The surface this binder covers is a mostly greasy patch on the target, an HD domain-containing protein from Pseudomonadota. Leucines and phenylalanines from several helices form its middle, and loops rich in alanine, proline and arginine frame the edges. HD domains take their name from a conserved histidine-aspartate motif.

No laboratory affinity data support anything below: the structures and the binding outcomes are all computed, not measured.

Target sequence: MSLLAKLTDIYEGRATRAYGLTDVHQLAHALQSAELAAEAGESPALILAALLHDVGHMVHELGEDPARAGVDDRHEDLGADWLAQHFPRQVSEPVRLHVAAKRYLCATEPGYTELLSEDSIRSLALQGGPMSAEECTDFRTRPFVEEALRLRRYDDAAKDPNRQTRRFGEFMAAYGALFLRIAAPPLAV

The binder is a 66-residue minibinder, a short loop followed by two helices.

Starting design: HHHHNFEGYTPEQQERIAILASLFLKMARMEIAQLKKEGKPENKKEIAELEALEKILIEIIKEAEA

The two are predicted to dock like this:
């Protein structure tokens, strides 16, 4: 079975049954996050991480979601696990940590929580709220913590769903080849 | 045959290229569908760019799976 057939099976079988899946707002948000990372001069790996940080919504198993609608769905872990199967840790680990980065900034940056969207505030409570002092200390020691913090800021700033539709084709023309090289760097020989 | 040539890529690298290209293809198709649903004349250029991207991604996937 080809990879395209496997992705099609996921998309048509699980994605259409998974709650909260698929809408244009998620793609718009993903593109804006990636555009902000690109404008900031981030590595191609972190730009790709920003583009794919919500991919966990596309790889859901149906049975995980309905009984847990009021509980943290841990999409960042599901997405990062999928990314780690196929891409370097420079892509997967900022994604894995970007919710923890929100909790960290809520605990450490005055005014940050007040700027979060209603959805981000609601999910914050389900995700454990602002970090404790012990959690902050532990978080700062993790690999890719700085990348996750920067990714979180791009994620937070990506709020204009109408803009991304004009940019996807241009964005992929500029960065698509770089993203493919992340997946498969050419052999020197 | 620029980006369709997999000379110098291992089968594992070709699979990774196909995975990423398939993800991008899904994203492009979602955007095309949304822009067509909106029906705005100003979207015609973006739709054409996305359809060109779609063709490229399909060729990349076919080459990676050949």
């Amino acid at each position: 079975m080809s990879l395209l057939a496997k992705l099609t099976d996921i998309y048509e079988g699980r994605a259409t049954r998974a709650y909260g899946l698929t809408d244009v707002h998620q793609l718009a948000h993903a593109l804006q996050s990636a555009e902000l990372a690109a404008e900031a001069g981030e590595s191609p790996a972190l730009i790709l991480a920003a583009l794919l940080h919500d991919v966990g919504h596309m790889v859901h198993e149906l049975g995980e979601d309905p009984a847990r609608a009021g509980v943290d769905d841990r999409h960042e872990d599901l997405g990062a696990d999928w990314l780690a199967q196929h891409f370097p840790r420079q892509v997967s680990e900022p994604v894995r940590l970007h919710v923890a980065a929100k909790r960290y900034l809520c605990a450490t940056e005055p005014g940050y929580t007040e700027l979060l969207s209603e959805d981000s505030i609601r999910s914050l409570a389900l995700q454990g709220g602002p970090m404790s002092a012990e959690e902050c200390t532990d978080f700062r020691t993790r690999p890719f913590v700085e990348e996750a913090l920067r990714l979180r800021r791009y994620d937070d700033a990506a709020k204009d769903p109408n803009r991304q539709t004009r940019r996807f084709g241009e964005f992929m023309a500029a960065y698509g080849a770089l993203f493919l090289r992340i997946a498969a760097p050419p052999l020197a020989v | 045959h620029h980006h369709h040539n997999f000379e110098g890529y291992t089968p594992e690298q070709q699979e990774r290229i196909a995975i990423l290209a398939s993800l991008f293809l899904k994203m492009a198709r979602m955007e095309i569908a949304q822009l067509k649903k909106e029906g705005k004349p100003e979207n015609k250029k973006e739709i054409a760019e996305l359809e060109a991207l779609e063709k490229i991604l399909i060729e990349i996937i076919k080459e990676a799976e050949a």

In the modelled complex, helix 1 does most of the work. Its L20, F24 and M27 lie over target residues such as L48, F87, F168, M172 and F179, while Y9 and Q13 meet the loop around A184 and P185. Helix 2 adds contacts near F168 and G169. The starting design is the first running best, and each mutant is compared with whichever design holds that place at the time.

## Trial 1: F24->E

The substitution F24->E falls in the middle of helix 1. F24 sits against the target's L48, L51, M172 and F179, an entirely hydrophobic set of neighbors.

Computed binding goes down sharply, and the running best stays as it was. The mutant has no reliably modelled position, so there are no new contacts to read. The likely reason is charge: glutamate is poorly suited to a greasy pocket that offers it no partner.

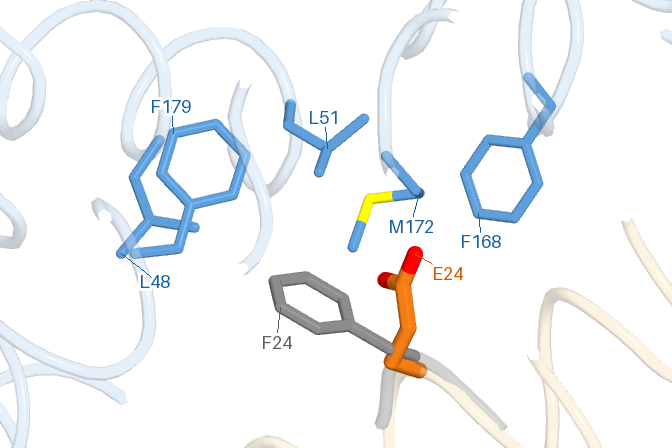
F24->E laid onto the earlier design's pose, with the old side chain in gray, the new one in orange and target residues L48, L51, F168, M172 and F179 in blue. These views use one predicted model apiece and draw its polar contacts as dashes; only those that persist from model to model count as bonds in the text.

## Trial 2: I17->L/E46->D

I17, on helix 1, rests on the target's A184. E46, on helix 2, lies along R166 and hydrogen-bonds to the backbone of G169.

This mutant is expected to be a weaker binder, and neither substitution is kept. The model again gives no dependable placement. One possible reason is that aspartate, being shorter than glutamate, reaches G169 less easily, but the two changes are not separated here.

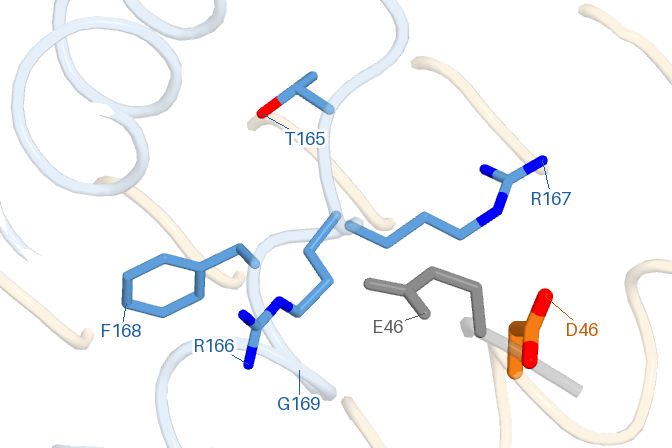
E46->D, with target residues T165, R166, R167, F168 and G169.

## Trial 3: I19->W/E49->Y

On helix 1, I19 packs against the target's L3, W82 and H86. E49, on helix 2, has no steady partner on the target.

Against the running best, computed binding falls a long way, so the design is unchanged. No trustworthy pose comes out of the model. Tryptophan is much bulkier than isoleucine and may not fit the space at position 19, though E49->Y could equally be responsible.

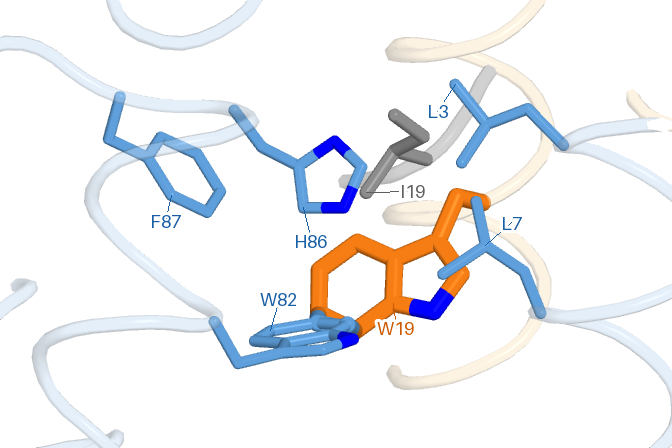
I19->W, with target residues L3, L7, W82, H86 and F87.

## Trial 4: Q13->W/E65->M

Q13, near the start of helix 1, packs on A184 and hydrogen-bonds to the backbone of P185 in the target. E65, near the end of helix 2, only grazes L4.

The mutant is expected to be a weaker binder, and both positions keep their old residues. Its contacts cannot be read with confidence. Losing glutamine's polar amide beside P185 is a plausible cause, but the pair was tested together.

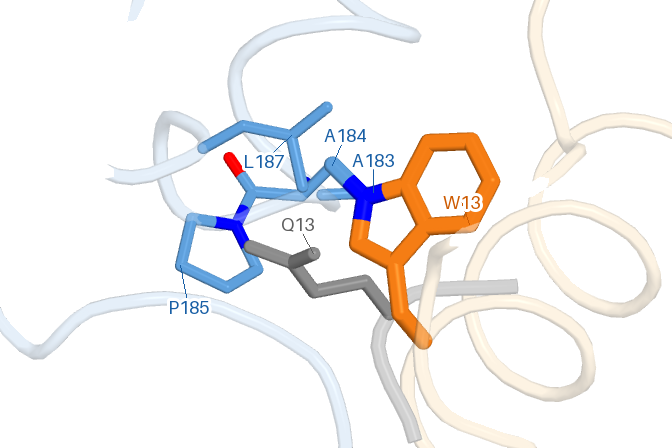
Q13->W, with target residues A183, A184, P185 and L187.

## Trial 5: E46->Y

Here E46 changes alone. In the running best it still packs on R166 and hydrogen-bonds to the backbone of G169.

Computed binding goes up, and Y46 is carried forward in a new running best. The tyrosine packs on R167 and G169 and keeps the hydrogen bond to the G169 backbone. Elsewhere, E15 gains L3 and I19 gains L7, while F24 gives up L51. Tyrosine probably helps by offering a broad aromatic face while retaining a polar group.

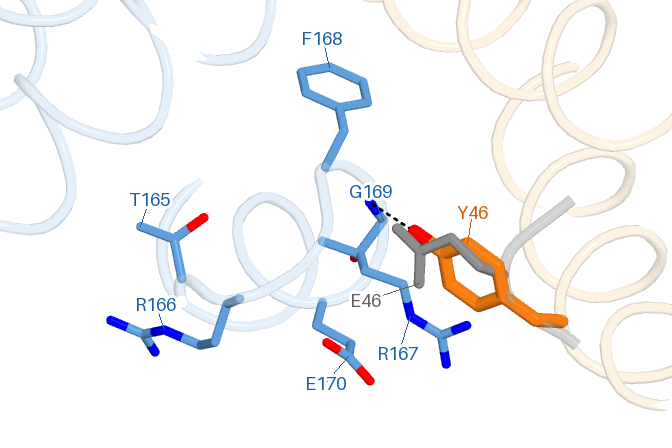
E46->Y, with target residues T165, R166, R167, F168, G169 and E170.

## Trial 6: Y9->I

Y9 sits in the loop before helix 1, where it packs on the target's A184 and P186.

With isoleucine in its place, computed binding drops steeply, and Y9 stays. I9 makes only slight contact with A184 and none with P186. Isoleucine lacks both the ring and the hydroxyl of tyrosine, and that loss is the likely cause.

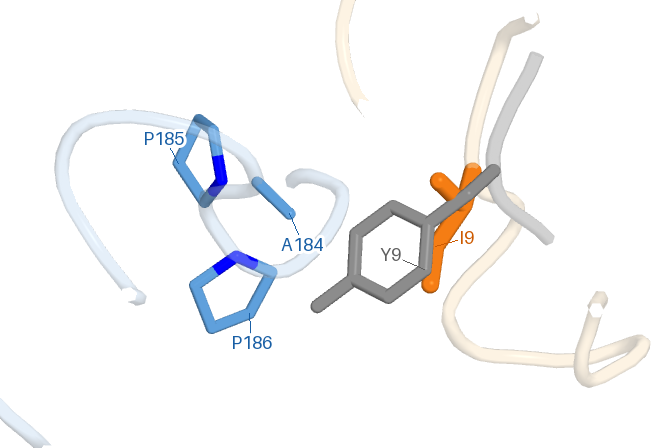
Y9->I, with target residues A184, P185 and P186.

## Trial 7: G8->L/Q13->I

G8, in the same loop, lightly brushes the target's L187. Q13 now packs on both A184 and L187 and keeps its hydrogen bond to the backbone of P185.

This is expected to be a weaker binder than the running best, which remains in place. L8 does pack on L187, and Y9 also picks up that residue but leaves P186. I13 holds on to A184 alone, and E15 loses L3. Isoleucine cannot replace the side-chain hydrogen bond to P185, which may outweigh the added greasy contact, though G8->L may share the blame.

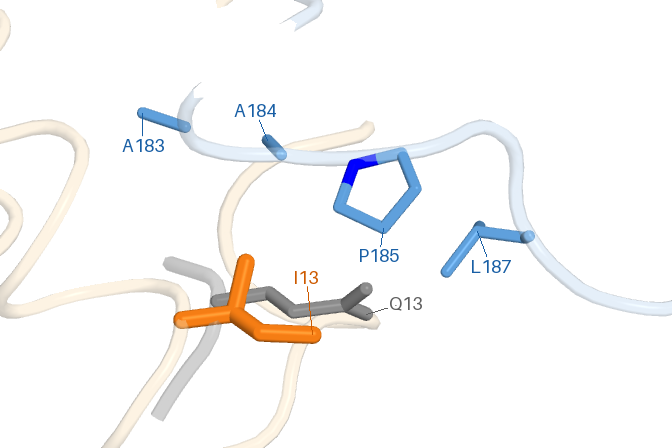
Q13->I, with target residues A183, A184, P185 and L187.

## Trial 8: L20->H/L23->V

Both residues are on the target-facing side of helix 1. L20 touches L48, F87, F179 and L180; L23 touches Y11 and L52.

The computed loss is large, and both leucines remain. No credible pose is available for the mutant. Histidine is more polar than leucine and so a poor match for these mostly hydrophobic neighbors, while valine is simply smaller. The trial cannot say which change costs more.

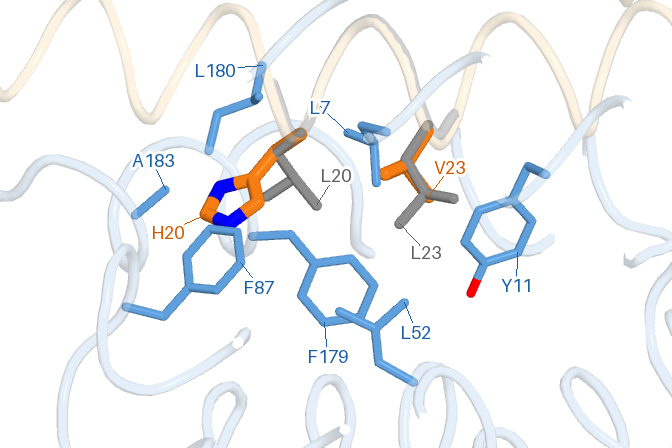
L20->H/L23->V laid onto the earlier design's pose, with target residues L7, Y11, L52, F87, F179, L180 and A183.

## Trial 9: Y9->F

Position 9 returns, this time with a substitution that keeps the aromatic ring and removes only the hydroxyl. Y9 packs on A184 and P186 in the running best.

Even so, computed binding goes down by a wide margin, and tyrosine is retained. F9 still packs on A184 but no longer on P186, and E15 loses L3. The hydroxyl seems to matter, perhaps because it suits a polar, exposed edge, although no hydrogen bond from Y9 is modelled.

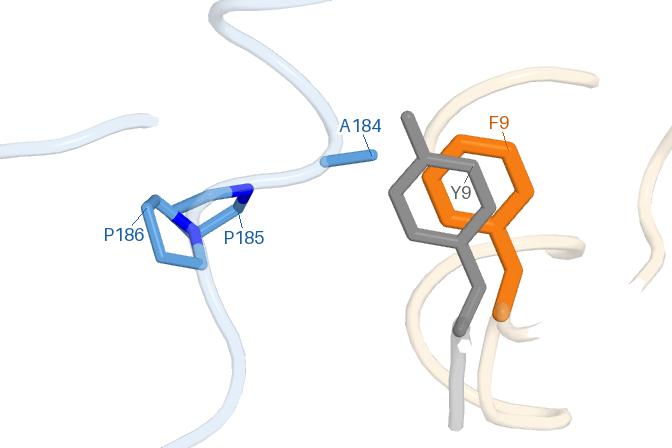
Y9->F, with target residues A184, P185 and P186.

## Trial 10: K26->I/Y46->E

K26, on helix 1, packs on the target's Y11. Y46 packs on R167 and G169, with its hydrogen bond to the G169 backbone; the second substitution restores the original glutamate.

The mutant is expected to be a weaker binder, so K26 and Y46 both stay. I26 packs on L7 and Y11. E46 forms a salt bridge with R167, as does E31, but the bond to G169 is gone, and E15 and I19 lose L3 and L7 respectively. The new charge pairs apparently do not make up for what tyrosine provided, if position 46 is the cause; K26->I is not tested alone.

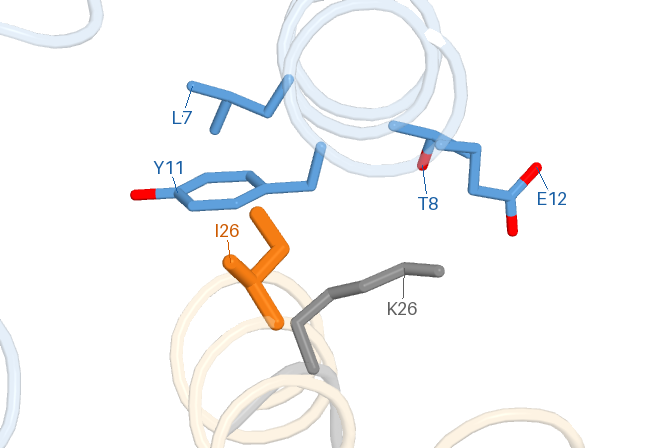
K26->I, with target residues L7, T8, Y11 and E12.

## Trial 11: L20->I

L20 is changed by itself, to a residue of equal size and similar greasiness. It starts from contacts with L48, F87, F179 and L180.

Computed binding nevertheless falls far below the running best, and leucine holds its place. I20 keeps F87, F179 and L180, adds A183 and loses L48. Since the two side chains differ mainly in where they branch, shape is the likely issue.

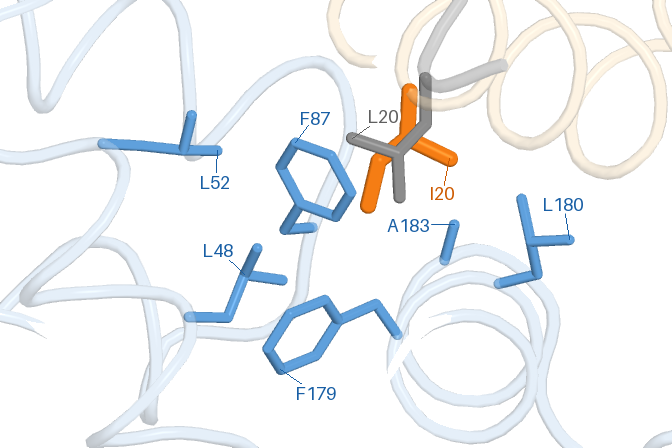
L20->I, with target residues L48, L52, F87, F179, L180 and A183.

## Trial 12: H1->G/L50->G

H1, at the loop end of the chain, has no steady contact with the target. L50, on helix 2, makes only marginal contact with G169.

Computed binding goes up, and both glycines are carried into the new running best. Neither glycine touches the target steadily. E15 loses L3, I19 loses L3 and L7, and E49 now lies near the like-charged E170. These contacts do not explain the gain, and the trial does not show which glycine matters.

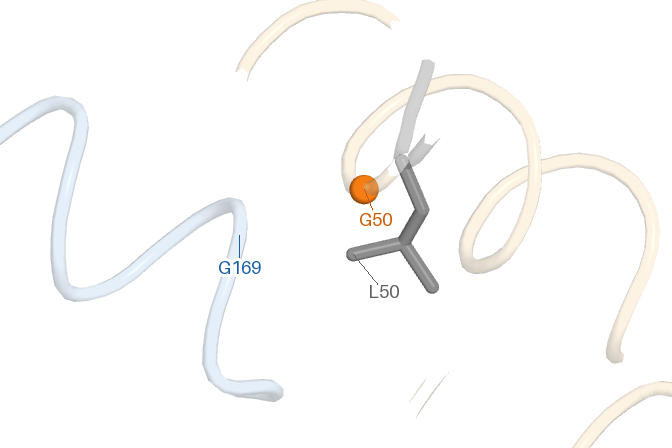
L50->G, with target residue G169.

## Trial 13: E49->Y

E49, on helix 2, sits close to the target's E170, two negative charges near each other.

Replacing it might look like an easy repair, yet the mutant is expected to be a much weaker binder, and E49 stays. Y49 finds no steady contact. The contacts offer no explanation for so large a loss. The result does mean that E49->Y could account for much of the fall in trial 3, leaving I19->W unresolved.

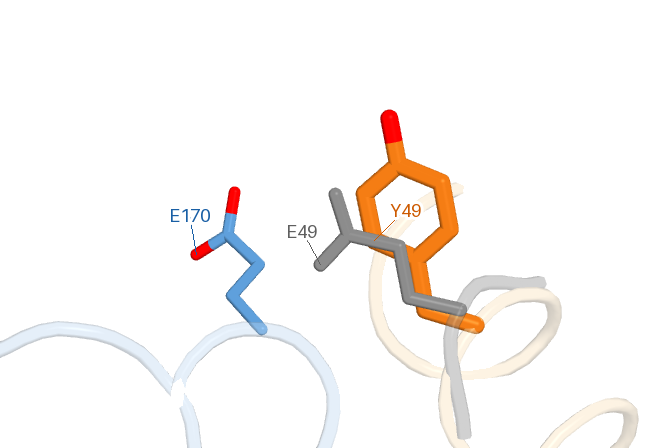
E49->Y, with target residue E170.

## Trial 14: E31->Y

E31, in the second half of helix 1, packs on L27, R167 and F168 and hydrogen-bonds to the backbone of F168.

Computed binding goes down, and E31 is kept. Y31 packs on L27, L31, T165 and F168, while I19, K26 and L35 gain L3, Y11 and R166. F24 loses F168. Despite the extra packing, the mutant gives up an acidic group beside R167 and the hydrogen bond to F168, which probably explains the loss.

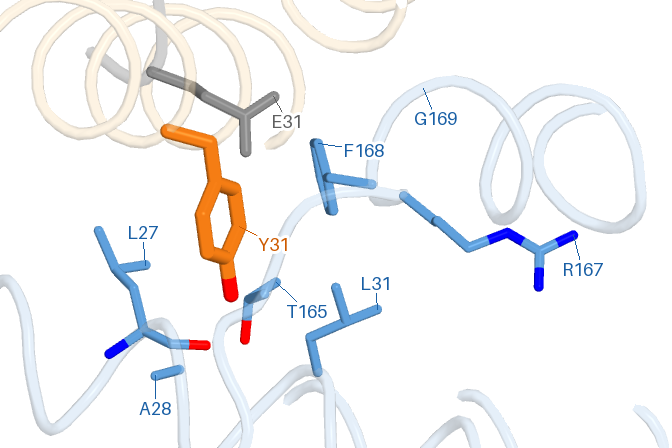
E31->Y, with target residues L27, A28, L31, T165, R167, F168 and G169.

## Trial 15: E31->D/E65->L

E31 has the same contacts as before: L27, R167, F168 and the F168 backbone. E65, near the end of helix 2, has no steady contact in the running best.

This mutant is expected to be a stronger binder, and D31 and L65 both go forward in a new running best. D31 keeps all the old contacts and adds a salt bridge with R167. L65 packs on L4, L7 and Y11, while T10 reaches L187 and both E15 and I19 reach L3. An acid paired with arginine and a greasy residue among greasy neighbors are both sensible chemistry, but the gain cannot be divided between them.

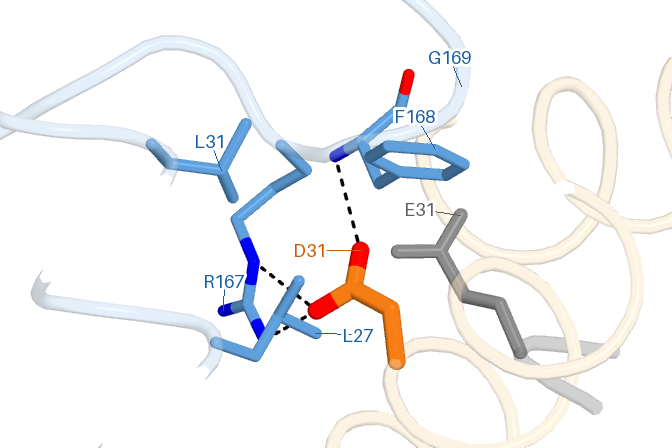
E31->D, with target residues L27, L31, R167, F168 and G169.

## Trial 16: H4->Y

H4 lies in the opening loop and has no steady contact with the target.

Computed binding holds level, and the running best keeps H4. Y4 also finds no partner, though T10 loses L187. A side chain this far from the target probably has little influence either way.

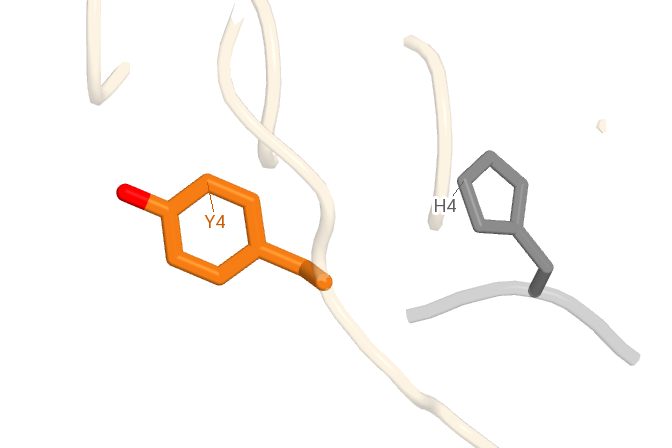
H4->Y, with the old binder laid onto the new pose; no target residue is close enough to be drawn.

## Trial 17: I17->V

I17 packs on A184 from helix 1, and valine is a slightly smaller side chain of the same greasy type.

The swap leaves computed binding essentially unchanged, and I17 remains. V17 touches L180, A183 and A184 only lightly, and T10 again loses L187. The small change in size seems to be tolerated here.

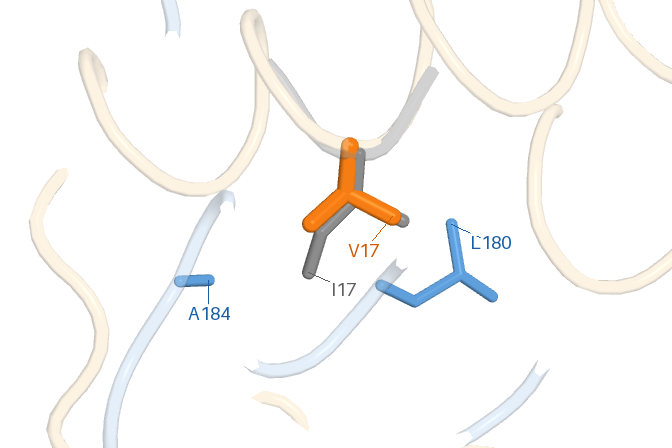
I17->V, with target residues L180 and A184.

## Trial 18: T10->V/E38->P

T10, in the loop, packs on L187. E38, toward the end of helix 1, forms a salt bridge with R167.

Computed binding goes down, and neither substitution is kept. V10 and P38 both lack steady contacts, and D31 no longer packs on R167, though R16 gains a hydrogen bond to the backbone of H86. Proline cannot form a salt bridge and tends to disrupt helices, so it is the likelier culprit, but T10->V is not ruled out.

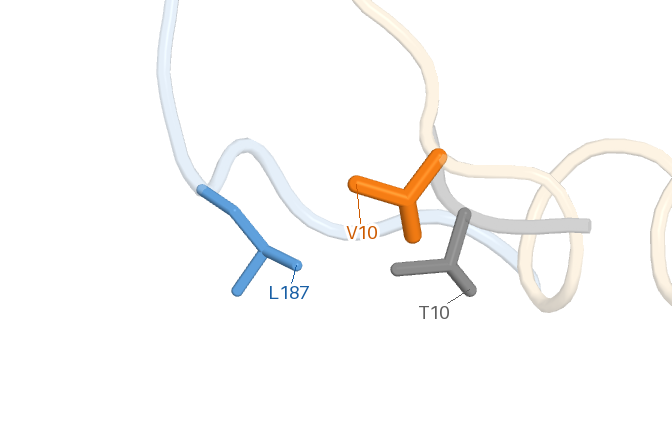
T10->V, with target residue L187.

## The final design

The overall best is the mutant from trial 15. It carries H1->G, E31->D, E46->Y, L50->G and E65->L, and is expected to be a far stronger binder than the starting design.

Final design: GHHHNFEGYTPEQQERIAILASLFLKMARMDIAQLKKEGKPENKKYIAEGEALEKILIEIIKEALA

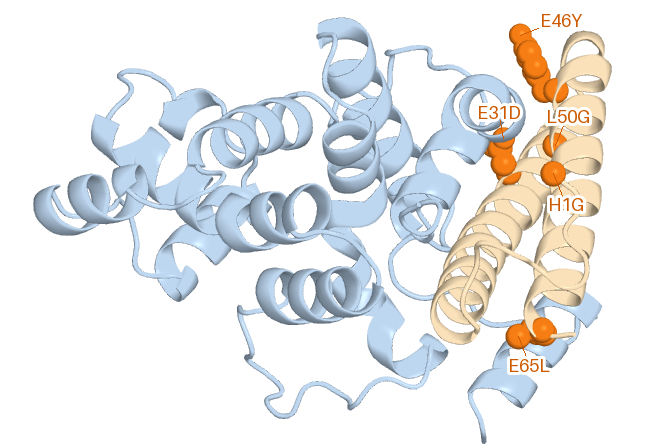
The whole final complex, with the target in pale blue, the binder in pale orange and the side chains that differ from the start as orange spheres.

## What this target wants from a binder

The predictions favor a greasy core on helix 1. Position 24 wants a large hydrophobic side chain such as phenylalanine, facing L48, F168, M172 and F179, and a charge there is costly. Position 20 wants leucine specifically, since even isoleucine loses heavily. Position 17 is more forgiving: valine does about as well as isoleucine.

At the loop edge, the predictions favor tyrosine at position 9, where neither isoleucine nor phenylalanine is an adequate substitute. Glutamine at position 13 pairs packing on A184 with a hydrogen bond to the backbone of P185. Both replacements tried there do worse, though each came with a second change.

Near R167 and F168, an acid suits position 31. Tyrosine alone is worse, while aspartate belongs to an improved pair. E38 also forms a salt bridge with R167, and proline is best avoided there, with the caution that it was tested alongside T10->V. At position 46, tyrosine improves on glutamate when changed alone; the return to glutamate also does worse, though together with K26->I.

Toward the end of helix 2, a greasy residue at position 65 can reach L4, L7 and Y11. Leucine there is promising but shares its credit with D31.

Some results resist a contact-based explanation. E49 is best left alone despite its closeness to E170, and the benefit of the glycines at positions 1 and 50 remains unexplained. The broad lesson is to match greasy with greasy, place acids near R167, and keep side chains that hydrogen-bond to the target's backbone. Added contact alone does not reliably raise computed binding.